Client: The target is an anti-sigma regulatory factor, a Ser/Thr protein kinase from Hyphomicrobium.

Target sequence: MKFAGQISLQPTPSDVTRLNAWLDRTFVESRIEKSLAADLKLCLNEIVANLISYGLKDRAGPFISIDINLQPGCAKATVRDNGAYFDIREWPLPKDRDLMSGEPGGFGVALIRERASRIDYAREGEFNRLDIACEG

Starting binder: MTKKELIEEIKKAYKKGNFKKTLELMKEFLLEFGYITEDEIGPYGPYGSSQDIKKVVIEKIKEEL

Predicted starting complex, target first:
């Protein structure tokens, strides 16, 4: 069973809530494998959190567009935003992995890179395009 | 699992680089010991970010020391 859908959101708490409700309905309707649904949902929430905290911070007219493509064994998403350049593939992973060391950042990116089987990034003018896939 | 045991499991999973398990244990820690509620970390809650959860967990572990 295949499913394709799109949602547009502002980087606000209410729209994060709306995104997650939409994802839950989408995963039920598509009958995608629960593990892939969970992984894609985790990745998307981390990506949006990064945009809210960094990429879209203080941007005028900020937006996020998420396209989802779901099929047996493969859950894909394309995230487009008008934020600052941010290629998560370039972000450093936690180095010594000591929880209490106070090492800043990197946990969300580490989760994304752990759970996504493919990550592609492109800067298209003033827009970021991030493609992720979670595969069973 | 005791609070101390769960804290050690979190540190162990993070050290191994098992980040999904680390996040699951962190949520369990915050929920089991009443630091947050289920609606705060559910699909509609304010803790949709792993970095926010990690920050709170570290703060609560420090309070135990």

Consultant: The structures and effects on binding here are computed, so treat them as plausible estimates rather than measurements.

Client: In the first round, do Y to P at position 14 and L to A at position 23 leave binding better or worse?

Consultant: Far worse, by prediction. Y14 in the binder's first helix lies against target P94, R97, D98, L99 and F107, while L23 in its second helix meets target F107 and L111. The mutant has no reliable placement. Proline probably disrupts the helix while alanine removes hydrophobic surface. The starting design remains the reference.

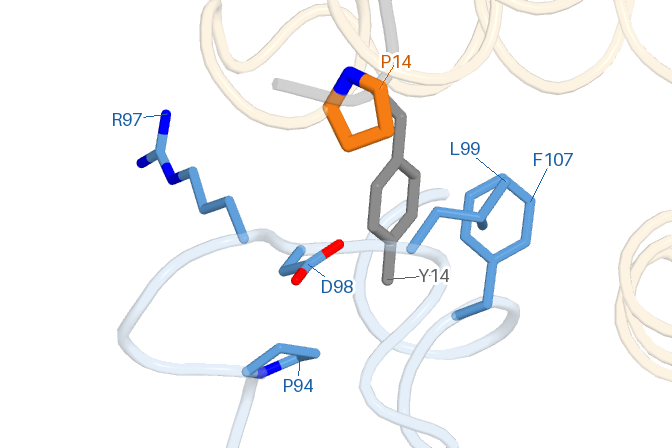
Y to P at position 14, with the old side chain gray, the new one orange, and target residues including P94, L99 and F107 blue. These views use one predicted model apiece and draw its polar contacts as dashes; only those that persist from model to model count as bonds in the text.

Client: Do F to W at position 19 and Y to P at position 44 strengthen or weaken the complex?

Consultant: They are predicted to strengthen it, giving a new reference. In the second helix, W19 keeps phenylalanine's contacts with target R97, F107, A110, L111 and E114, and its larger ring also reaches P94. In the binder's loop, Y44 touches target T17, whereas P44 adds P13 and V16. Either wider footprint could account for the gain.

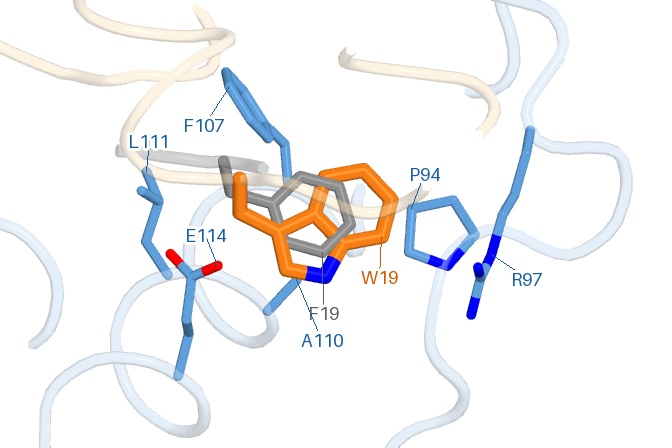
F to W at position 19, with target P94, R97, F107 and E114.

Client: Do E to D at position 24, S to A at 50 and V to L at 56 help or hurt?

Consultant: They help in the prediction, and all are carried forward. Only position 50, in the third helix, steadily touches the target. Alanine gives up serine's side-chain hydrogen bonds to target E46 and G108, but keeps the backbone bond to E46 and the contact with F107. A small, helix-favoring residue may suit this spot, though the other mutations could contribute.

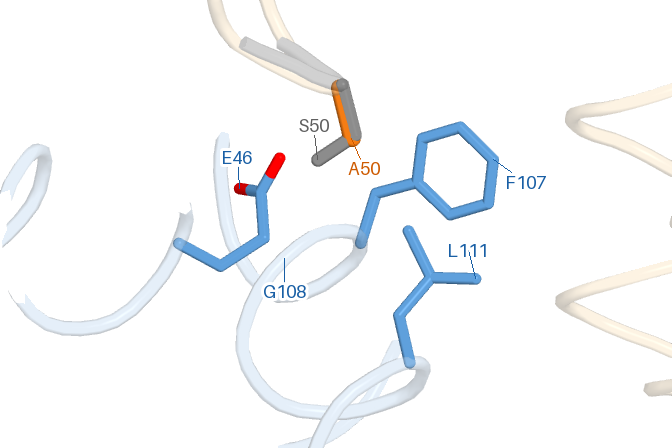
S to A at position 50, with target E46, F107 and G108.

Client: Do K to M at position 20 and L to F at 23 weaken binding?

Consultant: Yes, predicted binding weakens, so the reference stays. M20 adds packing against target L111 and E114, and F23 touches the same residues as leucine. However, binder W19 loses its packing on L111 and E114, suggesting that the new side chains displace it.

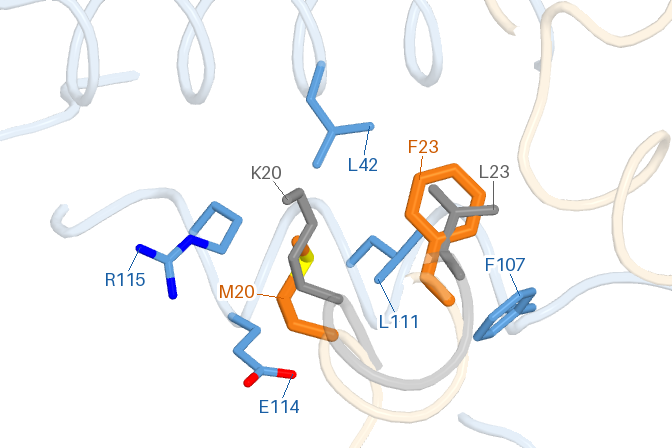
K to M at position 20 and L to F at 23, with target F107, L111 and E114.

Client: Is binding better or worse with I to M at position 10, L to S at 23 and A to Q at 50?

Consultant: Predicted binding is far worse, and these are dropped. Position 10 only grazes target L99 either way. S23 all but loses target F107 and L111, while Q50 extends against E46, G108 and L111. Trading leucine for a small polar residue probably leaves that hydrophobic patch poorly covered, and glutamine may crowd it.

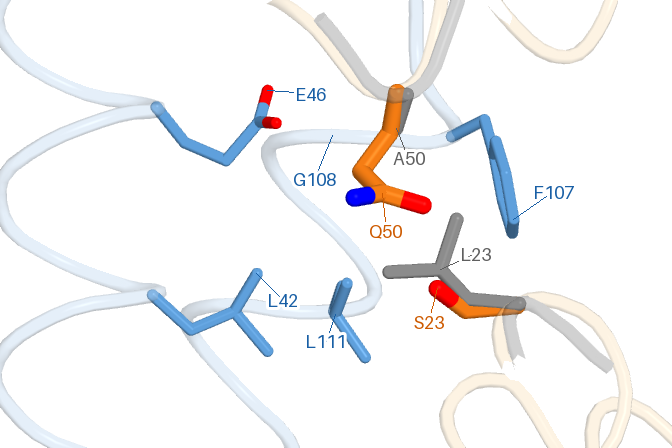
A to Q at position 50 and L to S at 23, with target E46, F107 and L111.

Client: Do W to F at position 19, A to S at 50 and K to Q at 54 strengthen or weaken the complex?

Consultant: They greatly weaken the modelled complex, so the reference holds. F19 loses target P94 and R97. In the third helix, Q54 still lies against target L99 and F107 but lacks lysine's hydrogen bond to the E103 backbone. S50 regains its hydrogen bonds, which apparently cannot compensate.

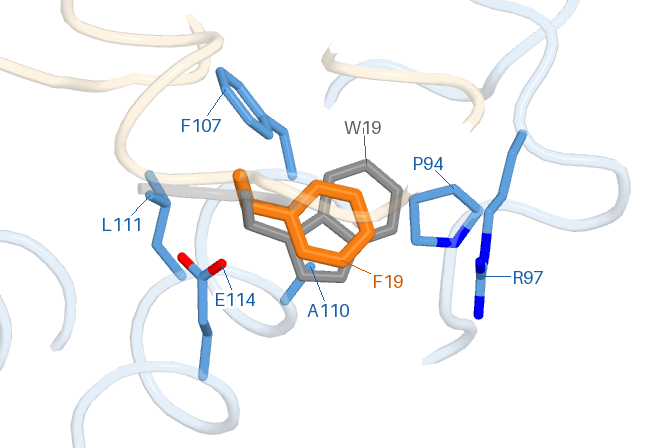
W to F at position 19, with target P94, R97 and F107.

Client: Do L to V at position 23, K to S at 54 and I to F at 61 help or hurt?

Consultant: They hurt badly in the prediction and are discarded. V23 retains target F107 and L111, and F61 adds L99 to its M100 contact. But S54 loses both target L99 and the bond to E103. Lysine's long stem and charged tip may both matter, and valine is also less suited to a helix than leucine.

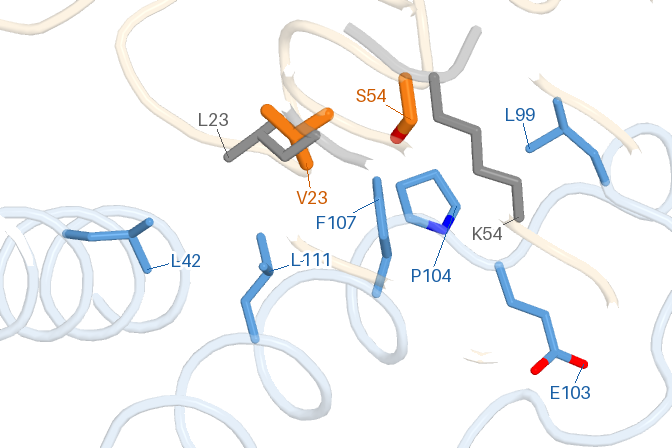
L to V at position 23 and K to S at 54, with target L99, E103, F107 and L111.

Client: Do A to Y at position 50, I to H at 58 and K to F at 62 weaken binding?

Consultant: Yes, sharply by prediction, leaving the reference unchanged. The original residues, all in the third helix, touch target F107, L99 and M100 respectively. The mutant cannot be placed with confidence. Tyrosine may be too large for alanine's space, but there are no dependable new contacts to check.

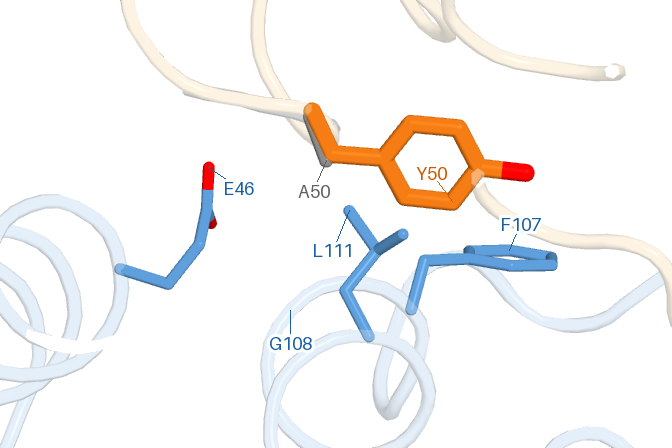
A to Y at position 50, with target E46, F107, G108 and L111.

Client: Is binding better or worse with I to V at position 36 and Q to E at 51?

Consultant: Better, as predicted, and this becomes the reference. Loop position 36 has no lasting target contact. Q51 only brushes the target's loop, whereas E51 rests against G105 and hydrogen-bonds to its backbone. A carboxylate accepts hydrogen bonds well, making this the likelier source of the gain.

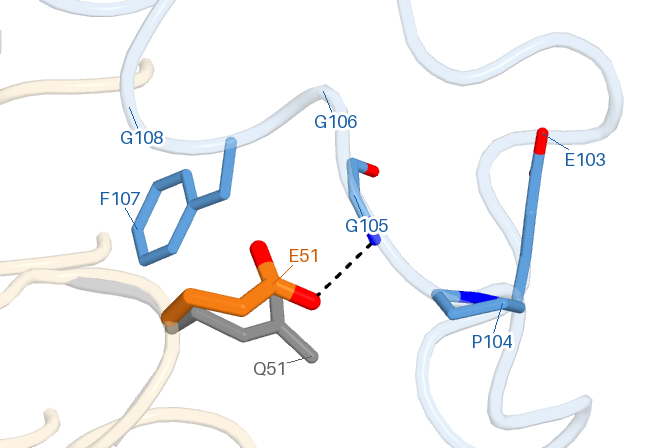
Q to E at position 51, with target P104, G105 and F107.

Client: Do Y to W at position 14, K to L at 15 and K to I at 20 strengthen or weaken the complex?

Consultant: The prediction is a weaker complex, so none is kept. W14 trades target D98 for F107 and a bond to the D96 backbone, and L15 settles against R97. I20 gains packing on target L111 and E114, but loses L42 and the backbone bond to E114. Those losses may outweigh the additions.

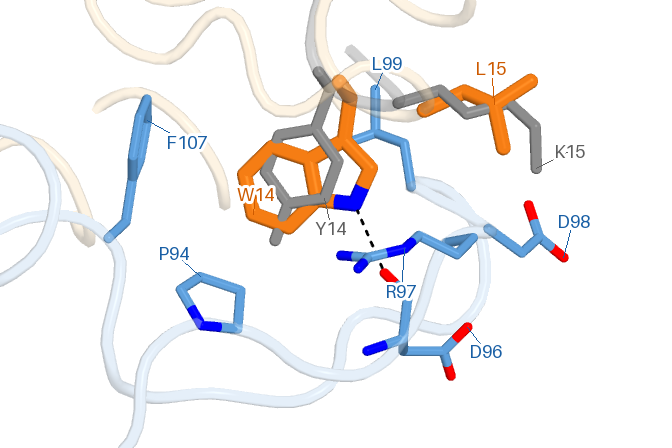
Y to W at position 14 and K to L at 15, with target D96, R97, D98 and F107.

Client: Do W to R at position 19, E to Y at 51 and K to R at 54 help or hurt?

Consultant: They are predicted to hurt greatly, and the reference stands. R19 loses target P94, R97 and E114, while Y51 lies against P104 and G105 without glutamate's hydrogen bond. R54 bonds to the target backbone at L99, S101 and E103, but that apparently cannot offset the losses, including tryptophan's broad ring.

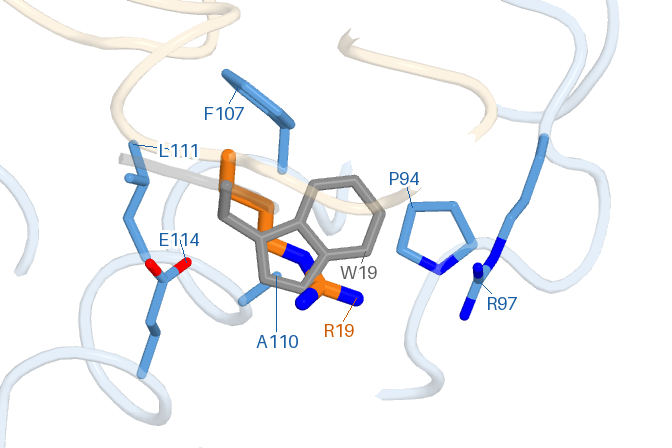
W to R at position 19, with target P94, R97, F107 and E114.

Client: Do K to I at position 11, L to Y at 23 and K to D at 54 weaken binding?

Consultant: Yes, expected binding falls, so they are set aside. I11 loses target M100, while Y23 adds L42. D54 loses target L99 and the E103 bond, and binder E51 lets go of G105. A short acidic side chain probably cannot hold this loop as lysine does.

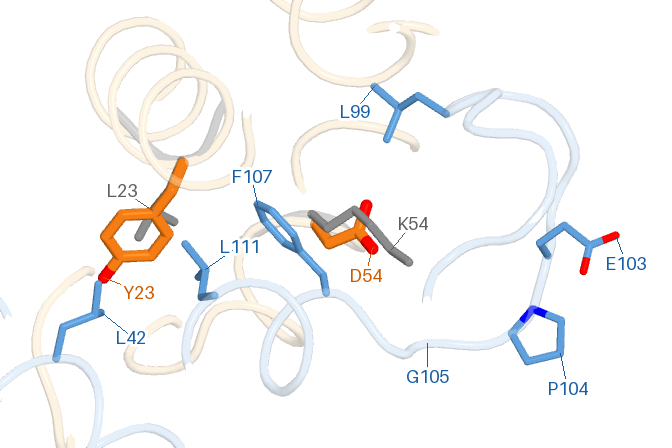
K to D at position 54 and L to Y at 23, with target L42, L99, E103 and G105.

Client: Is binding better or worse with E to K at position 28, E to S at 32 and G to T at 42?

Consultant: Better in the prediction, making this the reference. Positions 28 and 32 are in the second helix and 42 is in the loop. None steadily touches the target before or after, so contacts do not explain the gain.

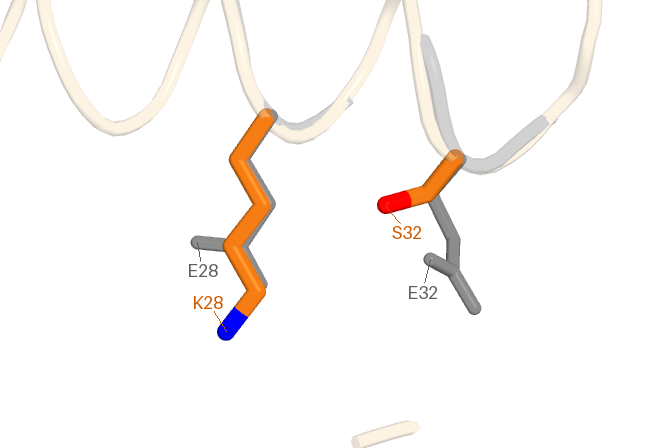
E to K at position 28 and E to S at 32, with no target residue near enough to draw.

Client: Do T to D at position 42, P to Y at 44 and K to M at 54 strengthen or weaken the complex?

Consultant: They weaken the computed complex and are not retained. D42 forms a salt bridge with target K41, but Y44 leaves P13, V16 and T17 to bond with E46. M54 preserves packing on target L99 and F107 without the E103 bond, hinting that a hydrophobic stem alone is insufficient.

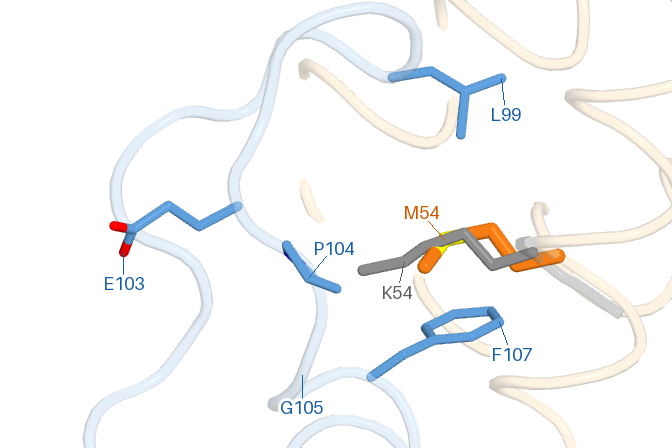
K to M at position 54, with target L99, E103 and F107.

Client: Do K to R at position 16, W to H at 19 and A to N at 50 help or hurt?

Consultant: They hurt severely, by prediction, so the reference stays. R16 loses the backbone hydrogen bond to target R97, and the smaller H19 ring misses P94 and R97. N50 adds a bond to target E46 and reaches L111, but extra polar contacts here again seem unable to compensate.

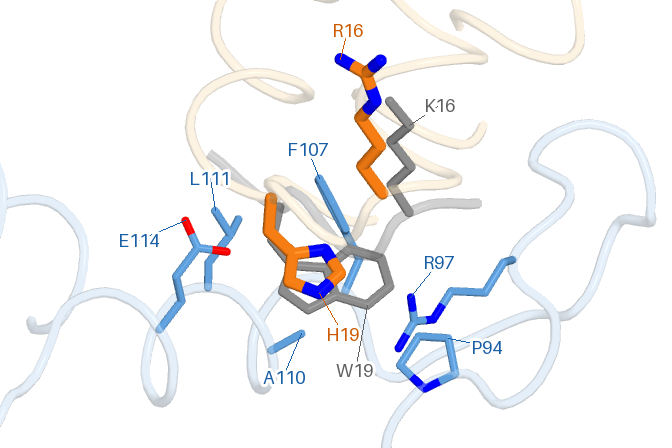
W to H at position 19 and K to R at 16, with target P94, R97 and F107.

Client: Do K to R at position 11 and I to Y at 58 weaken binding?

Consultant: No, predicted binding looks about equal, and the reference is retained. R11 keeps target M100 and adds a salt bridge with D98. Y58 exchanges target L99 for M100 and G102, while binder K16 loses its bond to R97. The gains and losses may cancel.

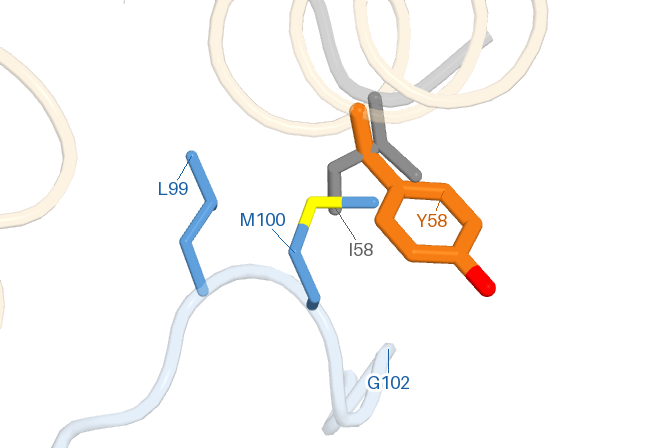
I to Y at position 58, with target L99, M100 and G102.

Client: Which design is best overall?

Consultant: The one from round thirteen, which combines the mutations of rounds two, three, nine and thirteen. It is predicted to bind far better than the start, with a confidently modelled interface.

Final binder: MTKKELIEEIKKAYKKGNWKKTLDLMKKFLLSFGYVTEDEITPPGPYGSAEDIKKLVIEKIKEEL

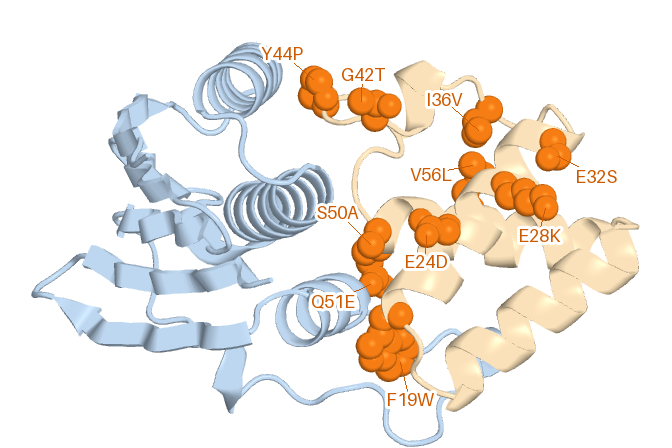
The whole final complex, with the target pale blue, the binder pale orange, and side chains that differ from the start as orange spheres.

Client: What does this target want from a binder?

Consultant: The predictions favor hydrophobic coverage of target F107, L111, L99 and M100, edged by hydrogen bonds to the target's backbone. On the binder, that means a broad aromatic W19, a medium-sized aliphatic L23 and a small A50 around F107. Y14 lies along the target's loop, with I58 and I61 covering L99 and M100. K54 supplies both a long stem and a bond to target E103, E51 accepts a bond from G105, and P44 fits against the helix bearing P13.

They disfavor proline at binder position 14, smaller or charged replacements for W19, shrinking or enlarging L23, bulk at 50, and short or uncharged residues at 54. Added contacts often fail to pay when established ones are lost. Because every round combines mutations, each single-position preference remains an inference.